Designing a nanobody against a methyltransferase domain

A loop proline, where the binder's tryptophan comes to rest, marks this site on a methyltransferase type 11 domain-containing protein from Betaproteobacteria. The binder is a nanobody with three binding loops, CDR1 to CDR3, on a supporting framework. All structures and outcomes here are computed, not measured.

The target sequence is: MPDTSPSQITLPFAGADERAFSAPRPHARLSRLARSLSRWRERQLVRRALALADAPTLVLDLHAADGQYRPVLAEKPNRVIVTAGSAAGLGALPDGAVDCVVCLRCMDGMGGSGHRLALLHELKRVTRDTAIVSSGGDAGGRDFAAAGFRILGQLDFLPLCSPRRLYVLRKFEL

The starting design is: QVQLVESGGGLVQAGGSLRLSCAASGSSFNSPVMGWYRQAPGKQRELVAAIWSTGAKNYADSVKGRFTLSRDNAKNTVYLQMNSLKPEDTAVYYCNVLNRPGYWGQGTQVTVSS

Here is the predicted structure of the unmutated complex.
């Protein structure tokens, strides 16, 4: 029996986090090209982050309403991708439900360290091993450690040009 | 090592129902998540439903609303109730643990005639 076929489940998201945006600026063509290159770069970083997370098999992709990372996640045969529209639904999952949580946009716009720390605690509960998260400035390392994660790696989106980083985190053992 | 045995398949007319069973044998049935997969001839195996040890459930869009997953921990058995069956549901159905897919069983054939 072949056991290398990819397996994916995608759940519909309730109301994607598409808050009203300002209209695009008059140079929309250049903005789209820049966004496409940015998304391509981000996918390269996610691929590297997954390798640092030891190529996890069961992955929760949080806030994946547009499926942006699906092509990268689907590159590993037999990977199971579970998607969720918000962190609010994570309470239905058992402790250690997945091997890795990918949470690249769910921290955007969080008001303070308290909200970020609460999310990180829930991610630690849900993953049995690793998490891949992003931060757009202050490294947040204090929050990672407080939630029970150590950093396996940091990946800069555009060194010297952007403060955005992807962090590959692993649960403390014990 | 856990051995998973599928049963309950058969031939049914479109619109009909079948209930598949996945019985675990061996010493441990404590996986946090189990699922049903299906593979039609010439297609890749796809995951159609998953059930977590908490009772939470996830379904593929193609079967949502028609298939219902349940778990009887006392009998170490996972069930897939398939209603409103369509010819495109024709496949061999397999169960497995999601986070450590091991060896696949023989599966159970489901054939839906129009």
């Amino acid at each position: 029996m072949p056991d290398t076929s990819p397996s994916q489940i995608t759940l519909p998201f309730a109301g994607a986090d598409e808050r009203a945006f300002s209209a695009p600026r008059p140079h929309a063509r250049l903005s789209r090209l820049a966004r496409s290159l940015s998304r391509w770069r981000e996918r390269q970083l996610v691929r590297r982050a997954l390798a640092l997370a030891d190529a996890p098999t069961l992955v929760l992709d949080l806030h994946a309403a547009d499926g942006q990372y699906r092509p990268v996640l689907a590159e590993k045969p037999n990977r199971v991708i579970v998607t969720a529209g918000s962190a609010a639904g994570l309470g239905a999952l058992p402790d250690g439900a997945v091997d890795c949580v990918v949470c690249l946009r769910c921290m955007d716009g969080m008001g303070g360290s308290g909200h970020r720390l609460a999310l990180l605690h829930e991610l630690k509960r849900v993953t049995r091993d690793t998490a891949i998260v992003s931060s757009g400035g202050d490294a947040g390392g204090r929050d990672f450690a407080a939630a029970g994660f150590r950093i396996l790696g940091q990946l800069d989106f555009l060194p010297l040009c952007s403060p955005r980083r992807l962090y590959v985190l692993r649960k403390f053992e014990l | 090592q856990v051995q998973l045995v599928e049963s309950g398949g058969g031939l049914v007319q479109a619109g009909g129902s079948l209930r598949l069973s996945c019985a675990a044998s061996g010493s441990s049935f404590n996986s946090p998540v189990m699922g049903w997969y299906r593979q039609a001839p010439g297609k890749q195996r796809e995951l159609v439903a998953a059930i977590w040890s908490t009772g939470a459930k996830n379904y593929a869009d193609s079967v949502k609303g028609r298939f219902t997953l349940s778990r009887d921990n006392a009998k170490n058995t996972v069930y897939l109730q398939m209603n409103s069956l369509k010819p495109e549901d024709t496949a061999v159905y397999y169960c497995n643990v999601l986070n450590r897919p091991g060896y696949w069983g023989q599966g159970t054939q489901v054939t839906v005639s129009s």

Numbering runs sequentially along each chain, not by an antibody scheme. Initially, binder W52 lies against that proline, target P94, and its neighbours V82, L93, A97 and V98. Each candidate makes one swap in the best design so far.

Q: Binder L98, in CDR3, rests on target V80. Is it true that L to W at position 98 would leave binding unaffected?

A: No, predicted binding drops sharply, and leucine stays. The candidate cannot be placed reliably on the target, perhaps because the indole ring needs more room than this spot offers.

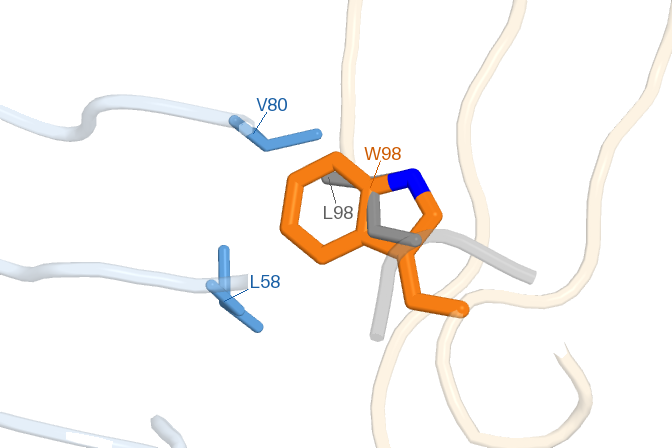
L to W at position 98 is overlaid on the earlier pose, with the old side chain gray, the new one orange, and target L58 and V80 blue. Dashes in these pictures mark polar contacts in a single prediction; a bond that most other predictions lack is treated as absent in the text.

Q: Binder P32, in CDR1, grazes target P94 and G96. Does P to D at position 32 weaken the interaction?

A: Yes, the modelled interaction is far weaker, so proline stays. No dependable pose emerges. Aspartate may loosen the loop or bring charge where nothing balances it.

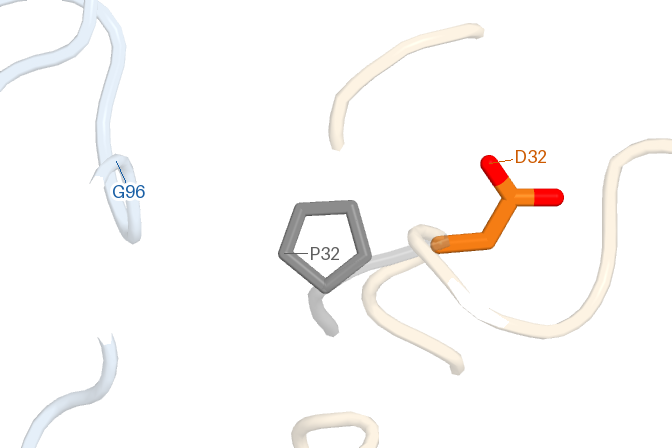
P to D at position 32 is shown with target G96.

Q: Binder A50, in CDR2, just reaches target I9. Is the variant with A to L at position 50 predicted to bind more strongly?

A: No, it appears comparable and is not kept. Leucine sits against target I9, and binder R45 gains contact with target P2 and T4. These added contacts bring no evident benefit.

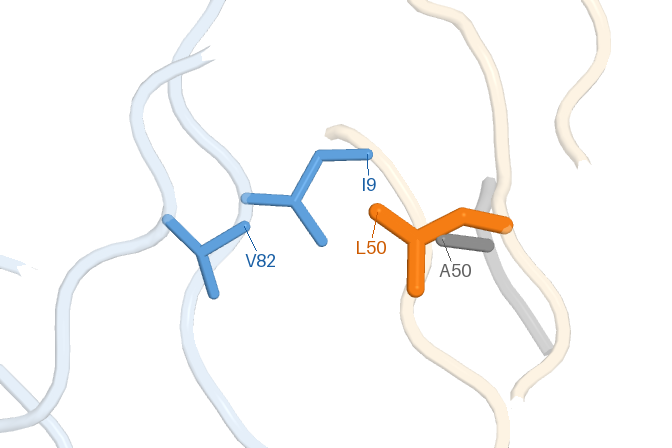
A to L at position 50 is shown with target I9 and V82.

Q: Binder S53, in CDR2, brushes target P94. Relative to the best design so far, would S to D at position 53 be expected to raise or lower binding?

A: Lower it greatly, most likely, so serine stays. The binder's placement becomes uncertain. A carboxylate beside a nonpolar proline plausibly loses water without gaining a partner.

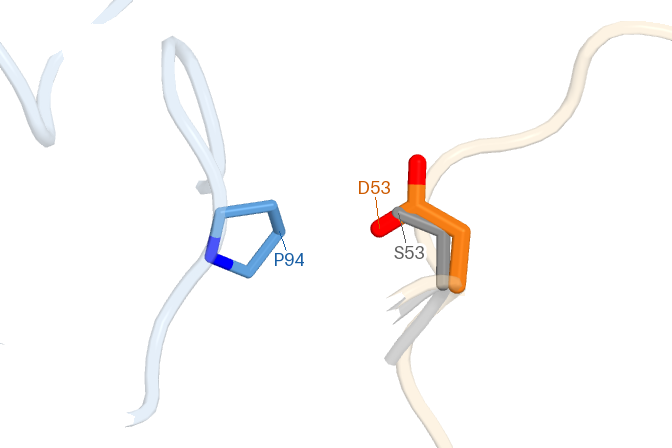
S to D at position 53 is overlaid on the earlier pose beside target P94.

Q: Binder L98 still leans on target V80. How would L to M at position 98 change the interaction?

A: It is predicted to weaken it, and the swap is dropped. As with tryptophan, no trustworthy pose results. Hydrophobicity alone seems insufficient, and leucine's compact, branched shape may matter.

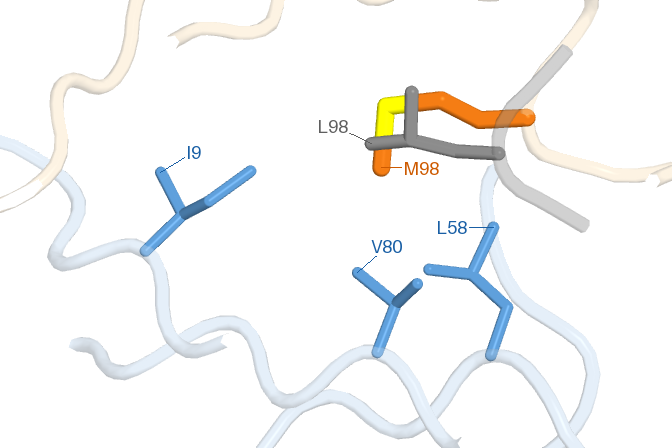
L to M at position 98 is shown with target I9, L58 and V80.

Q: Binder N99, in CDR3, lies against target L58. Is it true that N to Y at position 99 would leave binding unaffected?

A: No, computed binding falls steeply, and asparagine stays. The complex has no well-defined arrangement, possibly because the ring crowds the target surface.

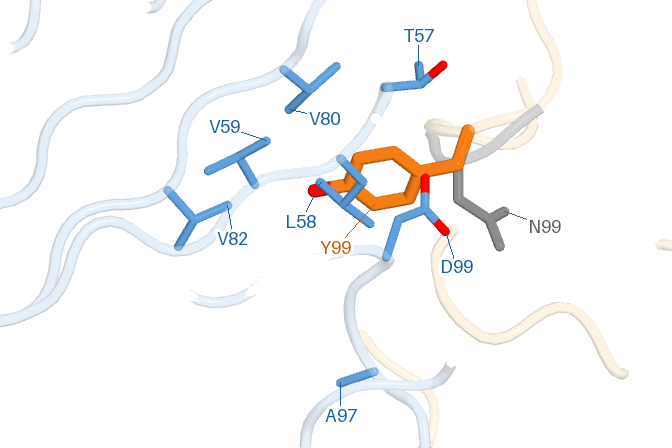
N to Y at position 99 is overlaid on the earlier pose among target residues including L58, V80 and D99.

Q: Binder T54, in CDR2, hydrogen-bonds to the backbone of target A92 and rests on target P94. Does T to N at position 54 weaken the interaction?

A: No, the predicted interaction tightens, and the swap is carried forward. Asparagine keeps both contacts, while binder W52 gains a hydrogen bond to the backbone of target A97. The longer polar side chain may let the loop settle more favorably.

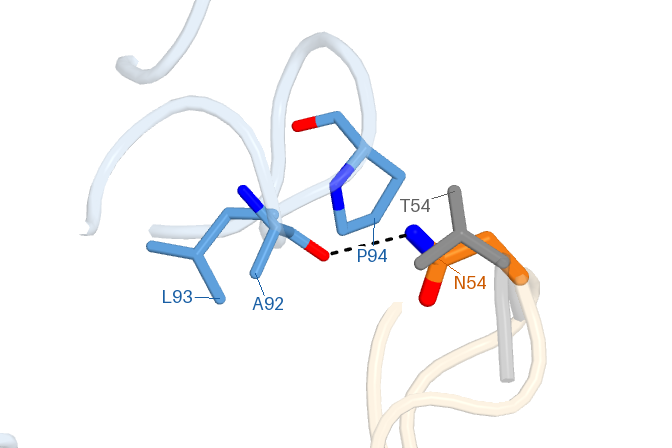
T to N at position 54 is shown with target A92, L93 and P94.

Q: Binder N99 remains against target L58. Is the variant with N to R at position 99 predicted to bind more strongly?

A: No, it appears to bind more weakly and is set aside. Arginine keeps that contact and forms a salt bridge with target D99, but presses against the positively charged target R128. The pose shifts. Binder Q44 gains a hydrogen bond to target S5 and binder A50 meets target I9, while binder W52 loses its bond to target A97. Repulsion and that loss probably outweigh the gains.

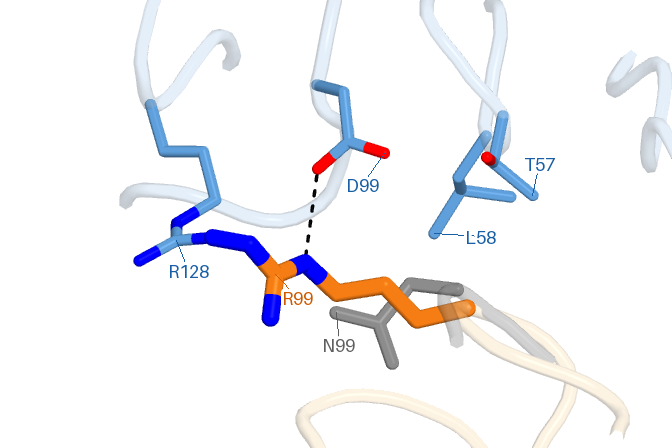
N to R at position 99 is shown with target L58, D99 and R128.

Q: Binder V33, in CDR1, skims target L58. Would V to W at position 33 be expected to raise or lower binding?

A: Lower it, most likely by a wide margin, so the swap is discarded. No convincing pose is found, which suggests too little space for so large a ring.

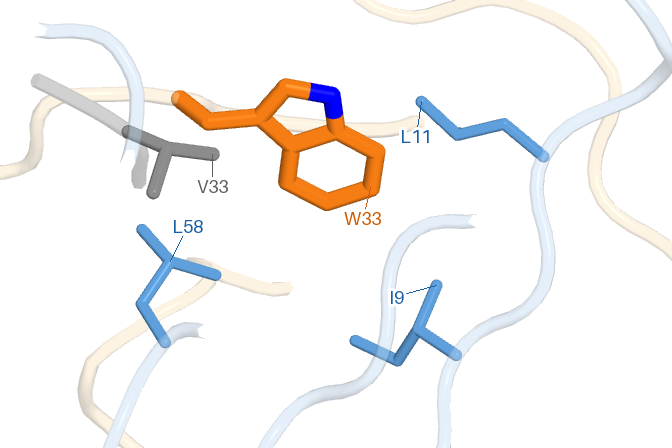
V to W at position 33 is shown with target I9, L11 and L58.

Q: Binder A56, in CDR2, makes only light contact with target A92. How would A to Y at position 56 change the interaction?

A: It is predicted to strengthen it, making this the best design so far. Tyrosine lies across target L11, A92 and L93, and binder Q44 hydrogen-bonds to target S5. The ring likely covers nonpolar surface beyond alanine's reach.

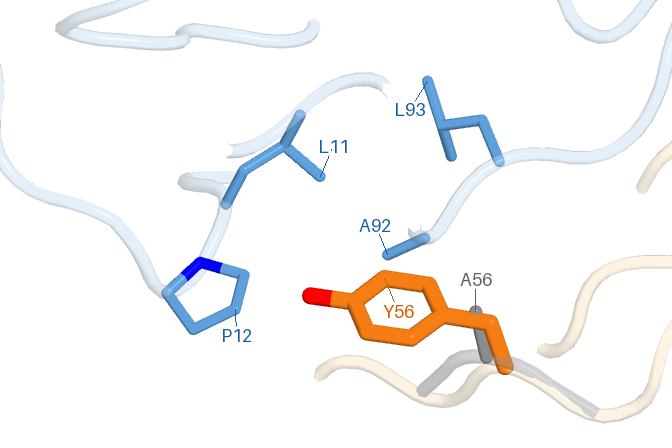
A to Y at position 56 is shown with target L11, P12, A92 and L93.

Q: Binder N99 again starts in contact with target L58. Is it true that N to V at position 99 would leave binding unaffected?

A: No, modelled binding drops heavily, and asparagine remains. Valine also meets target L58, so the contacts do not explain the loss. Given the tyrosine and arginine results, asparagine's small polar group or backbone preferences may be important.

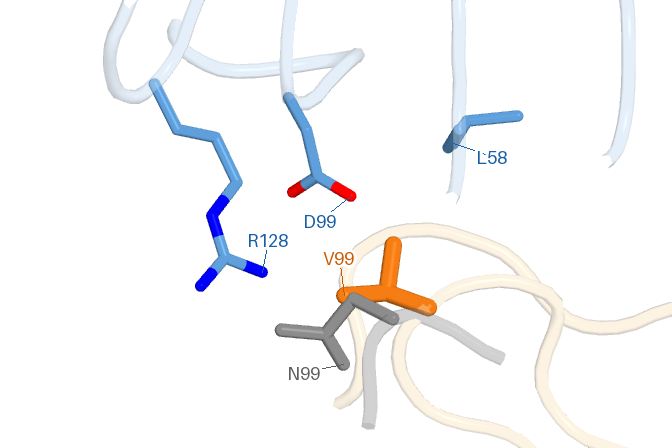
N to V at position 99 is shown with target L58, D99 and R128.

Q: Binder N58, in CDR2, touches target I9 and hydrogen-bonds to the backbone of target T10. Does N to A at position 58 weaken the interaction?

A: No, the computed interaction tightens, and alanine is kept. Contact with target I9 survives, although the hydrogen bond goes and binder Y56 leaves target L11. A methyl group may suit this hydrophobic strand better than an amide that must shed water.

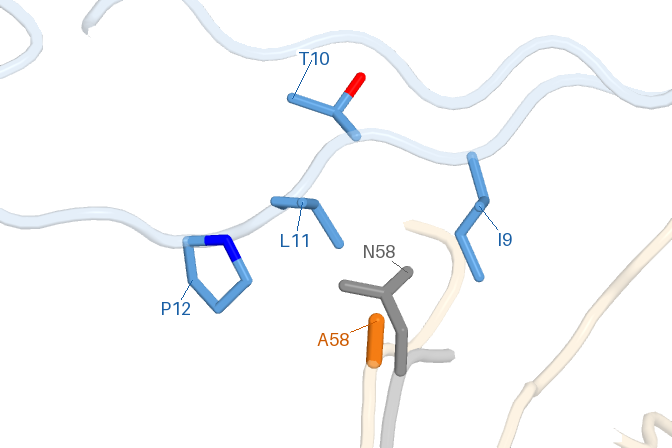
N to A at position 58 is shown with target I9, T10, L11 and P12.

Q: Binder P101, in CDR3, scarcely reaches target T57. Is the variant with P to S at position 101 predicted to bind more strongly?

A: No, it appears comparable, so proline stays. Serine rests against target N78, and this position seems to tolerate either small residue.

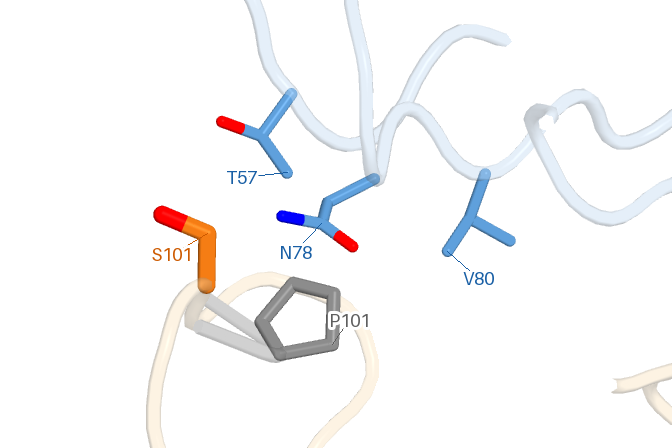
P to S at position 101 is shown with target T57, N78 and V80.

Q: Binder V33 now grazes target L58 and A97. Relative to the best design so far, would V to P at position 33 be expected to raise or lower binding?

A: Raise it, most likely, and the swap is adopted. Proline makes the same light contacts. In the binder's framework, Q39 and R45 gain hydrogen bonds to target D3, those of R45 involving backbone on both sides. Proline may stiffen CDR1 and adjust the binder's seating without tryptophan's bulk.

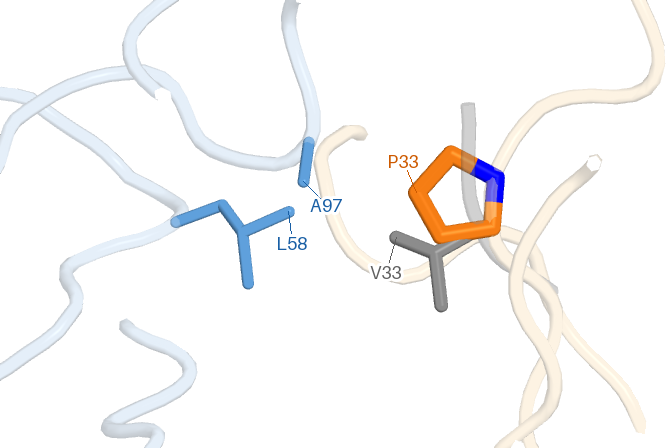
V to P at position 33 is shown with target L58 and A97.

Q: Binder A58 sits against target I9. How would A to G at position 58 change the interaction?

A: It is expected to weaken it, so alanine stays. Glycine holds no lasting contact with the target, and binder Q44 and R45 lose their hydrogen bonds to target S5 and D3. Alanine seems the best compromise tried, less polar than asparagine and less flexible than glycine.

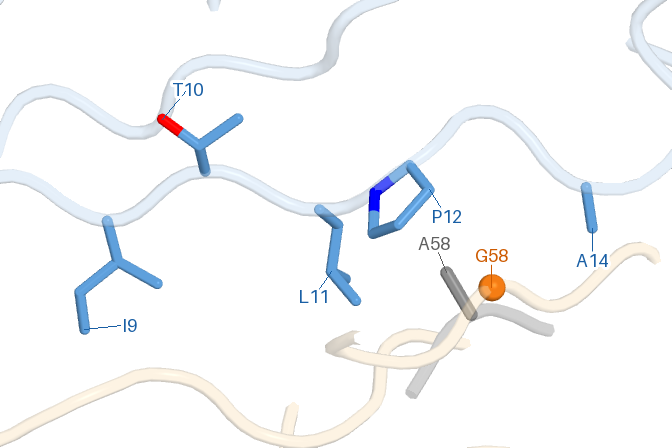
A to G at position 58 is shown with target residues including I9, T10 and L11.

Q: Binder L98 now nestles against target L58 and V80. Is it true that L to E at position 98 would leave binding unaffected?

A: No, predicted binding drops sharply, and leucine is retained. No reliable complex is obtained. Glutamate gives up leucine's shape and would probably bury a charge against nonpolar side chains.

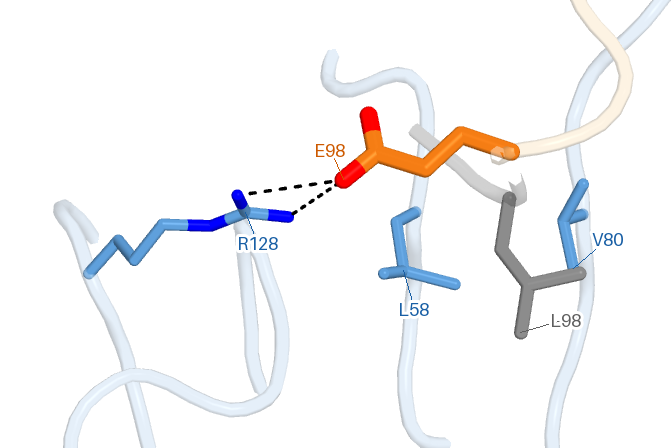
L to E at position 98 is shown with target L58, V80 and R128.

The best design overall combines V to P at position 33, T to N at position 54, A to Y at position 56 and N to A at position 58. It is predicted to bind far better than the start, with a confidently modelled interface.

Its sequence is: QVQLVESGGGLVQAGGSLRLSCAASGSSFNSPPMGWYRQAPGKQRELVAAIWSNGYKAYADSVKGRFTLSRDNAKNTVYLQMNSLKPEDTAVYYCNVLNRPGYWGQGTQVTVSS

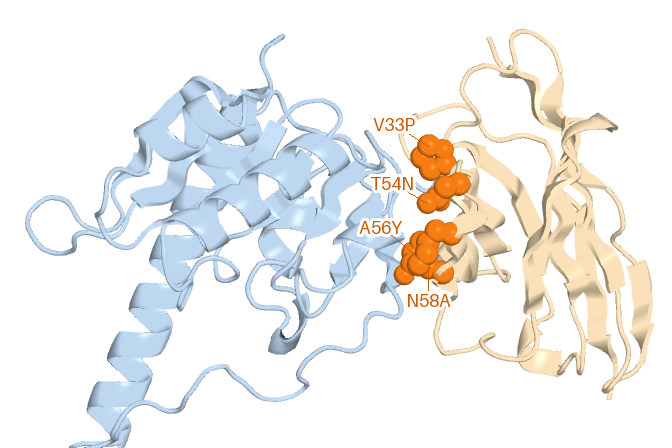
The whole final complex shows the target in pale blue, the binder in pale orange, and side chains that differ from the start as orange spheres.

The predictions favor a hydrophobic centre edged with hydrogen bonds. Binder W52, never varied here, covers target L11, V82, L93, P94 and A97. Around it, the binder does best with asparagine at 54 bonding to the backbone of target A92, tyrosine at 56 over target P12, A92 and L93, and a small alanine at 58 against target I9. Framework L47 also meets target I9, while framework Q39, Q44 and R45 hold target D3 and S5.

Near target L58, the predictions favor leucine at binder position 98, asparagine at 99 and proline at 33. They disfavor large aromatic rings at all three, methionine at 98, arginine or valine at 99, acidic side chains at 32, 53 and 98, and glycine at 58.